Nanobody variants against an Oscillospiraceae peptidase domain protein

The nanobody covered a surface formed by a helical stretch near the target's N-terminus, the neighbouring strands and the loops at their edge. The target was a peptidase S24/S26A/S26B/S26C domain-containing protein from Oscillospiraceae. All structures and shifts in binding described here were computed, not measured.

Target sequence: MSEKVSLNDMAPVIRDALDNHGEVSFVSAGRSMLPLIRDRKDTITLVKPKKAIKPGDIVFYQRDNGQFVLHRVMFINSGAFVMRGDNQWDNEYNIRSDQIIGVLKSFERDGKVHNVTDSDYLMYVKFLSVIRFIRKTYYGFKSKVYKFVKYLVKR

Starting nanobody, 119 residues: QVKLEESGGGLVQAGRSLRLSCAASEHLSSLFGMGWFRQAPGKERESVAVINISAGSTSYADSVKGRFTISRDNAKKTLYLQMNSLKPEDTAVYYCAAAKYPDVPWDSWGQGTQVTVSS

Predicted structure:
């Protein structure tokens, strides 16, 4: 219980900030939202999920094991959410609305604030599948080059 | 990583008060949150009090509400726990912890300070 209590202690603090100030901001950890949000670099700003959450929204939620996650809503099926990180390939199914803590409003990278309503962000979302494909191909090629170089020098 | 050092623990009679301090190696503004945790003999570590550094909002375990107060002094880079109306059940090692990234919290811990409450 102590490990789960430690993880769960932060959720009330985040929810209280959302309730009392309408928003909460913090530097996000994790690589699952690359290239959009960088691990331990970029600041995110969340708001209460007051409006109907729709496909394309980025939400901050807590899994049943206590882990916090920031992922994109792919689609909604009978009130259950299907999530996926921009840097991930597999969907996460059956996320309930009561697990959702906040919805992304904006993020700050390199001193510049980007709102989810900004045209450059909406362009990123529109072409996300192409972006993901290019990244997969690039890193796939890089991994093969590394393995080949390692093979050549292993002798 | 933030280095944390607790002080102020000791032996105290039930009903009395004690104030714990936790000195941080960097400005508290670099942190999202800080907290006090405790571990009694034969029990698992539990949260006592948590504070959001920026907003000042706090959360307490039910067993300490109304008796304990968490606070911080940003100028001194110090977190405090004021423990009033102490009970023998409050006997534990008390730990200070910090969270720079709330989505992977409690990444820094102090060494702990013993609090013993005699009846």

Numbering runs sequentially along each chain and follows no antibody scheme. Each variant was made from the baseline, meaning the best design up to that point, and all changes were in the binder.

1. F32L changed a CDR1 residue that rested against target M10, I14, V24 and F26. Under this change, predicted affinity moved sharply downward. The variant could not be placed reliably on the target, so its contacts were unknown. Leucine is also hydrophobic, which suggested that this patch needed the size or flat face of the ring.

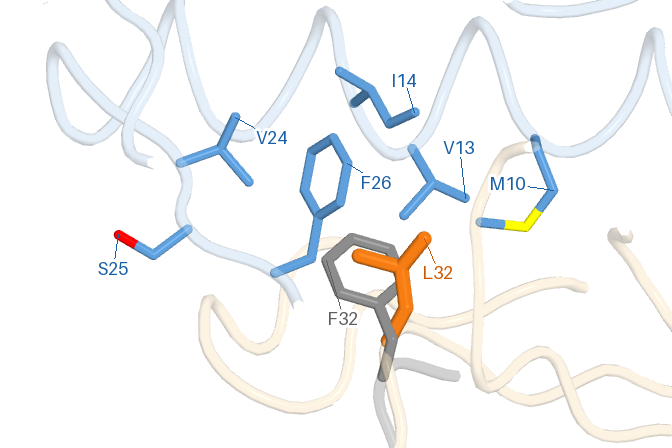
F32L near target M10, I14, V24 and F26, with the old side chain in gray, the new one in orange and target residues in blue. Dashes in these pictures mark polar contacts in a single prediction; only those that persist from model to model count as bonds in the text.

2. S59P in CDR2 came with P102E and D103E in CDR3. S59 had grazed target P12 and V13, and P102 had lain on M10 and F26. D103 had hydrogen-bonded to target S28 and the A29 backbone while touching F60. The model expected binding to hold, and the baseline stayed. In a shifted pose, E102 reached target F60 and F68 and took over the backbone bond. E103 formed a salt bridge with target R40 but sat near the like-charged D39, so gains and costs may have cancelled.

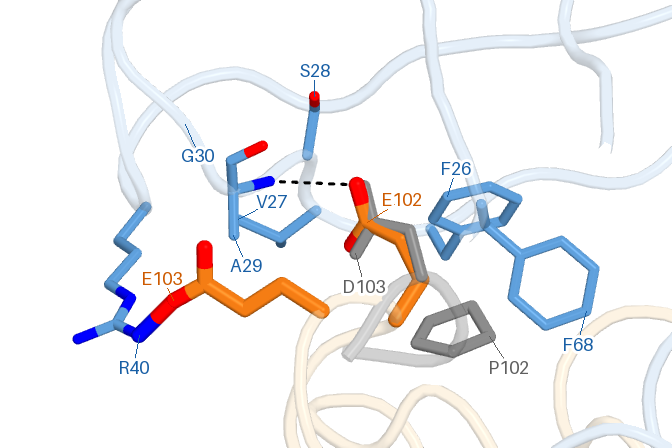
P102E and D103E near target F26, S28, A29, R40 and F68.

3. N52L, P102L and D103Y replaced a CDR2 contact with target V13 and the CDR3 contacts with M10, F26, S28, A29 and F60. According to the structural model, binding was essentially unaffected, and the set was not kept. The pose moved, with L52 on target M10, V13 and I14, and L102 on F26, F60 and F68. Y103 retained only target A29. The added nonpolar contact may have offset the lost hydrogen bonds of D103.

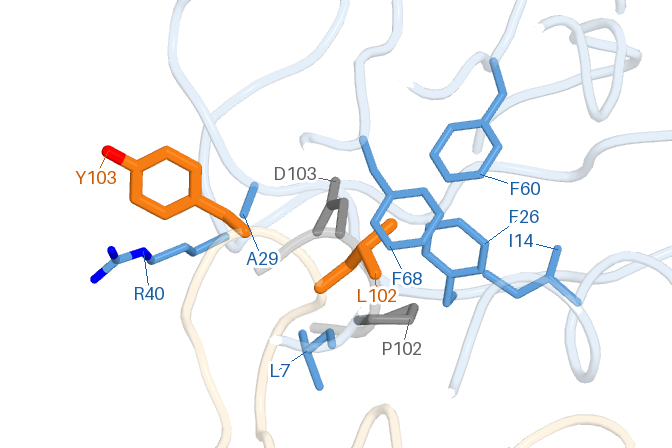
P102L and D103Y near target F26, A29, F60 and F68.

4. A99G removed a CDR3 methyl group that only brushed target M10. Predicted affinity hardly moved, and alanine stayed. Glycine was just as marginal to the interface, although the pose shifted. The methyl group probably contributed little.

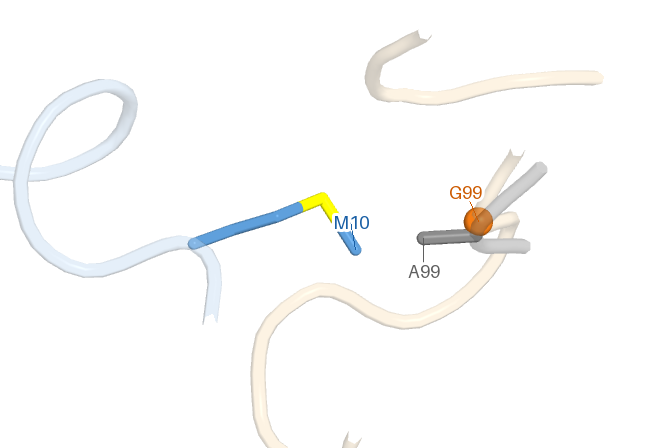
A99G beside target M10.

5. S57I, Y101F and D103S were made together. S57 in CDR2 had touched target D16, Y101 in CDR3 had lain across V27, A29 and R40, and D103 had engaged S28, A29 and F60. The model expected binding to fall steeply. In an altered pose, I57 met target V13, D16 and A17, and F101 kept the tyrosine's partners, but S103 was almost out of contact. Losing the aspartate's interactions with no larger residue at 102 to compensate was a plausible cause, though no change was isolated.

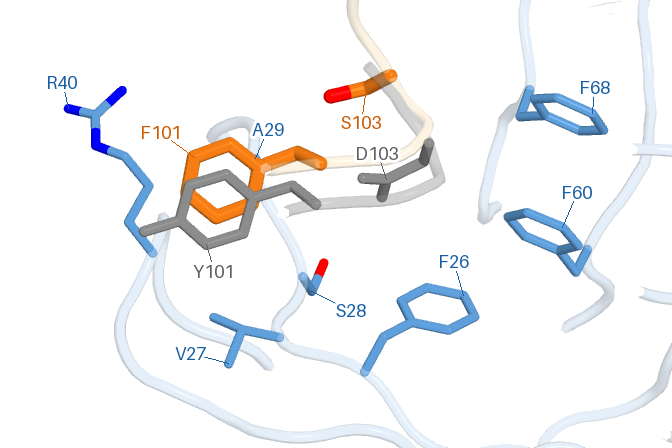
Y101F and D103S near target V27, S28, A29, R40 and F60.

6. D103M alone replaced the aspartate that hydrogen-bonded to target S28 and A29 beside F60. According to the structural model, it increased binding, and this variant became the baseline. Methionine still touched those residues and also reached target F26, F68 and V69. A flexible nonpolar chain probably suited this aromatic cluster better than a carboxylate, which is costly to withdraw from water.

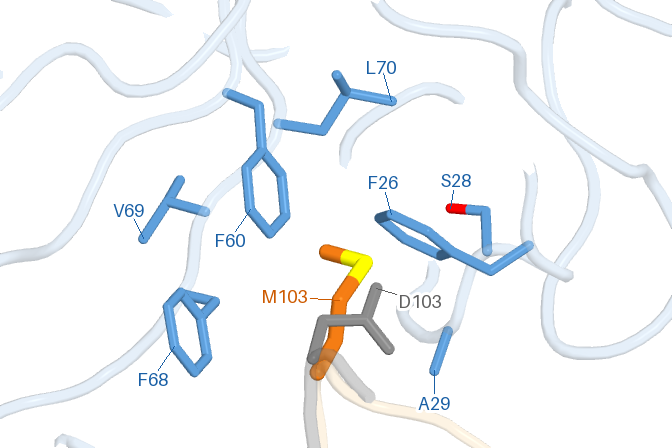
D103M among target F26, S28, A29, F60, F68 and V69.

7. N52M, P102V and V104S altered residues that had, respectively, touched target V13, rested on M10 and F26, and skimmed A29 and R40. Under these changes, predicted affinity moved upward, and all three were carried forward. M52 met target V24, V102 sat against L7, F26, F60 and F68, and S104 only grazed L7. Broader hydrophobic coverage was a likely reason, but the credit could not be divided.

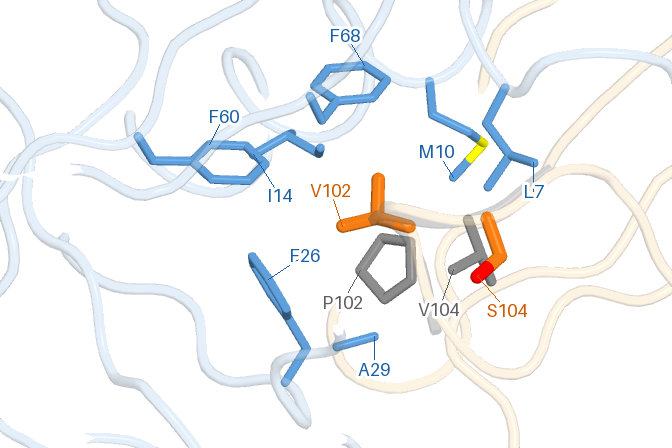
P102V and V104S near target L7, M10, F26, F60 and F68.

8. V102P, S104I and P105L reworked CDR3. V102 had contacted target L7, F26, F60 and F68, S104 had brushed L7, and P105 had leaned on K4. The model expected binding to rise, and the set entered the baseline. The restored P102 touched target F26 and F60, I104 met A29, and L105 spanned M10 and F68. Together, the changes may have spread nonpolar side chains more effectively across the helix and strands.

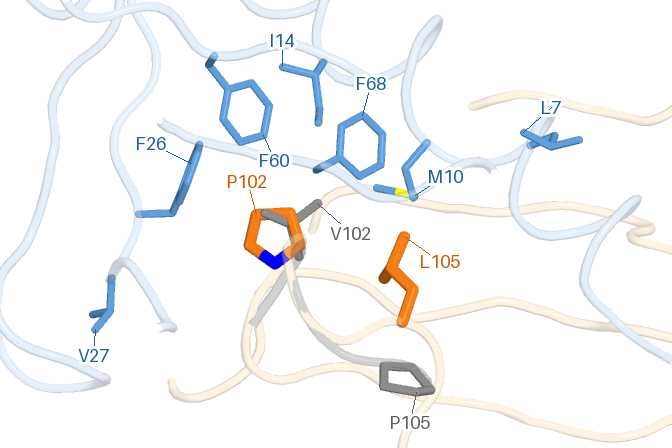
V102P and P105L near target L7, M10, F26, F60 and F68.

9. P102S replaced the proline lying on target F26 and F60. According to the structural model, it greatly decreased binding. Serine kept only F26, and the binder's M103, I104 and L105 lost their contacts with target F26, A29 and M10, respectively. Since glutamate, leucine and valine had been tolerated in other combinations, serine probably offered too little hydrocarbon surface, and it may also have loosened this version of the loop.

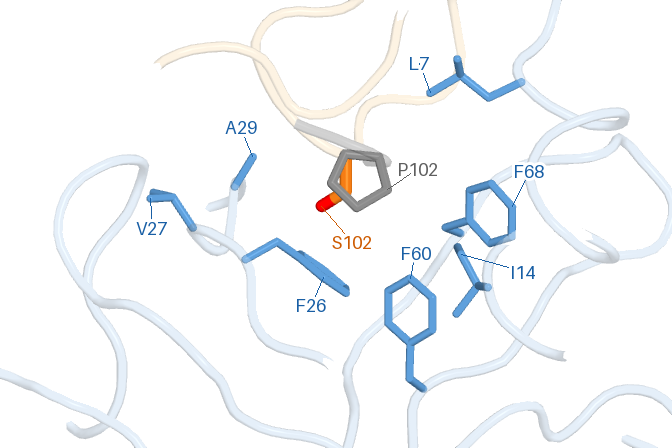
P102S near target F26, A29, F60 and F68.

10. V50H and T58H in CDR2 accompanied Y101I. V50 had sat on target D9 and M10, T58 had skimmed V13, and Y101 had covered V27, A29 and R40. Predicted affinity moved far downward. Each new residue kept the same partners, so those contacts did not explain the drop, although P102 and M103 rearranged on the aromatic cluster. A polar histidine against target M10 or the missing ring at binder position 101 could have contributed.

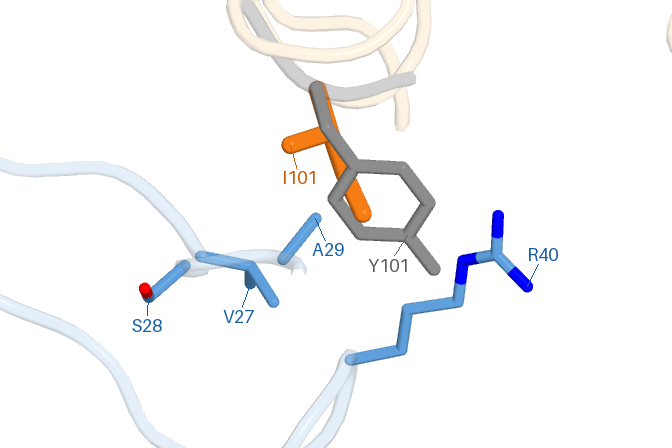
Y101I beside target V27, S28, A29 and R40.

11. Y101R alone replaced the ring lying over target V27, A29 and R40. The model expected a large fall in binding. Arginine lost V27 and placed its positive charge close to target R40. Repulsion and the loss of the ring's packing probably both mattered.

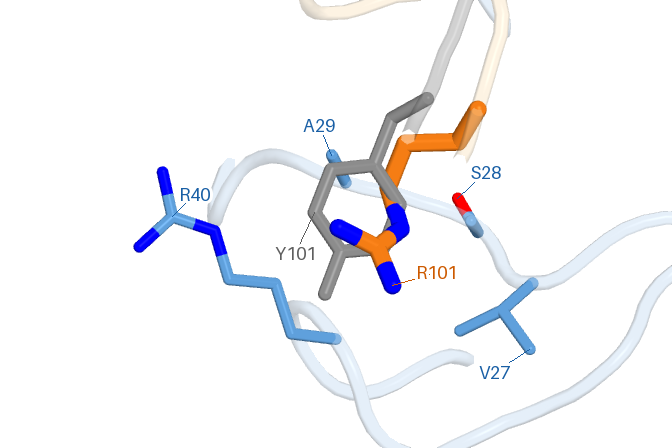
Y101R beside target V27, S28, A29 and R40.

12. V50L, A55P and Y101F came together. V50 had touched target D9 and M10, A55 in CDR2 had grazed A17 and H21, and Y101 had rested on V27, A29 and R40. According to the structural model, binding stayed about level, and the baseline was retained. L50 and F101 preserved the earlier contacts, while P55 settled onto target A17 and H21. The tyrosine hydroxyl therefore seemed dispensable, unless the other changes masked its loss.

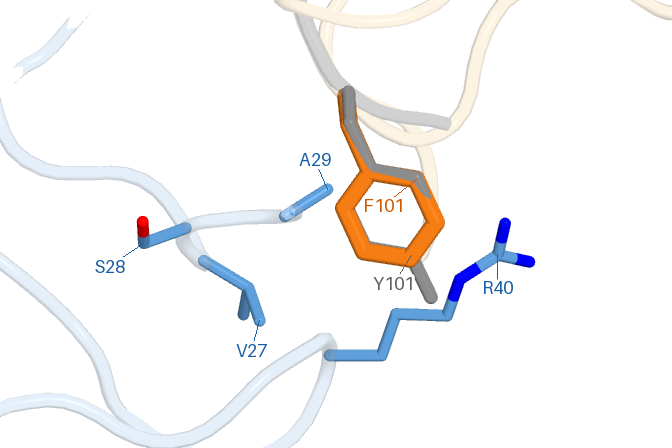
Y101F beside target V27, S28, A29 and R40.

13. T58R, Y101R and I104L replaced residues that had, respectively, brushed target V13, covered V27, A29 and R40, and touched A29. Under these changes, predicted affinity dropped a long way. R58 remained peripheral, R101 again lost target V27, and L104 made no lasting contact. Y101R had been very damaging alone and may have been enough to explain this result.

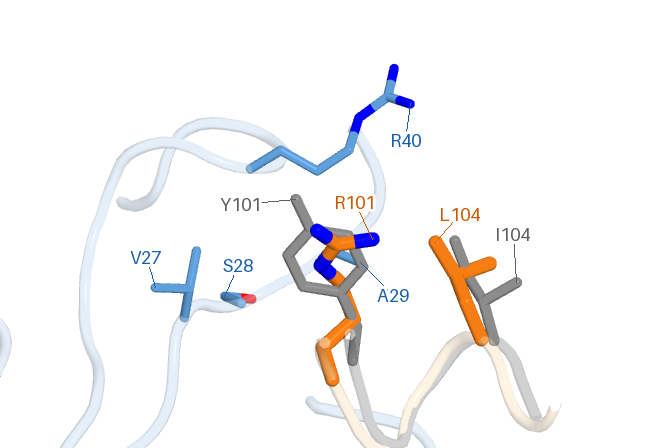
Y101R and I104L near target V27, S28, A29 and R40.

14. S57R lengthened a CDR2 residue that by then lay against target V13. The model expected binding to hold, and serine was kept. Arginine formed a salt bridge with target D16 and reached A17, N20 and H21. The cost of desolvating and ordering a long charged side chain may have consumed the gain.

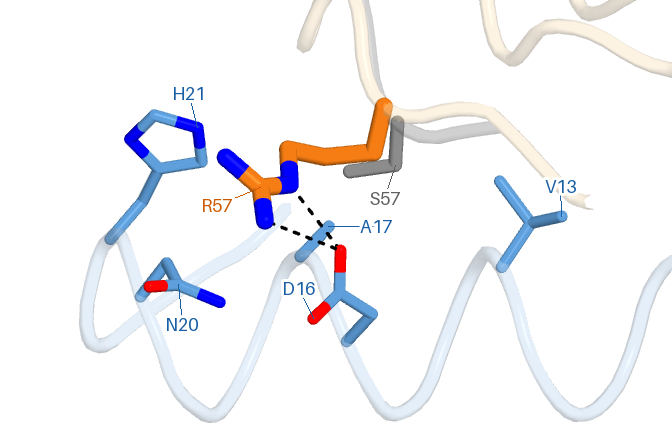
S57R near target V13, D16, A17, N20 and H21.

15. F32G, Y101D and W106Y changed three aromatic residues. F32 had contacted target M10, I14 and F26, Y101 had covered V27, A29 and R40, and W106 in CDR3 had rested on M10. According to the structural model, the set severely decreased binding. No dependable pose emerged, so new contacts could not be assigned. Removing the rings at 32 and 101 was a likely cause, while the effect of W106Y remained unknown.

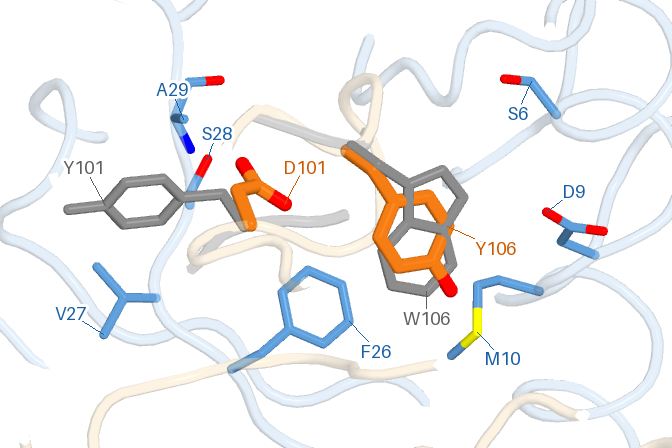
Y101D and W106Y, with the variant laid onto the baseline's pose, near target M10, F26, V27 and A29.

The best design was variant 8, whose predicted binding was far better than that of the starting nanobody and whose interface was modelled with confidence. It carried N52M, D103M, V104I and P105L, with position 102 returned to proline.

Final sequence: QVKLEESGGGLVQAGRSLRLSCAASEHLSSLFGMGWFRQAPGKERESVAVIMISAGSTSYADSVKGRFTISRDNAKKTLYLQMNSLKPEDTAVYYCAAAKYPMILWDSWGQGTQVTVSS

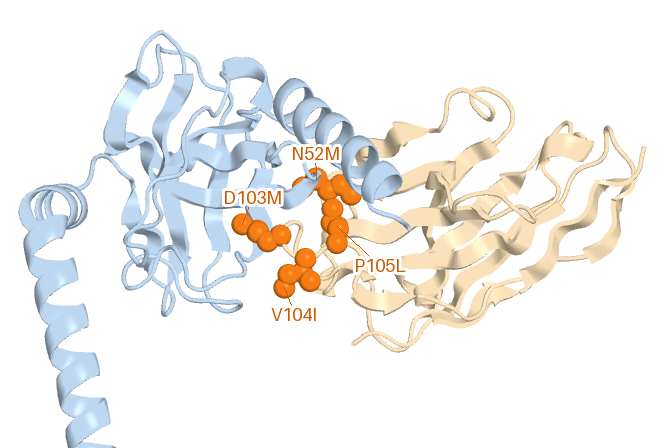
The whole final complex, with the target in pale blue, the binder in pale orange and side chains that differ from the start as orange spheres.

Against this target, the predictions favored a nonpolar CDR3 over the target's F26, F60 and F68 cluster and the adjacent M10 and A29. The clearest single gain was methionine in place of aspartate at binder position 103. Proline or valine suited 102, while M52, I104 and L105 were supported only as parts of combined changes. Aromatic rings were favored at binder position 32, against target M10, I14 and F26, and at 101, across V27, A29 and R40. The binder's V50 and W106 also covered target M10, and its framework S47 hydrogen-bonded to D9, though none was tested alone. The predictions argued against shrinking F32, putting serine at 102 or placing a positive charge at 101 beside target R40. Extra contacts from binder positions 55 and 57 along the helix, even a salt bridge, brought no clear predicted benefit.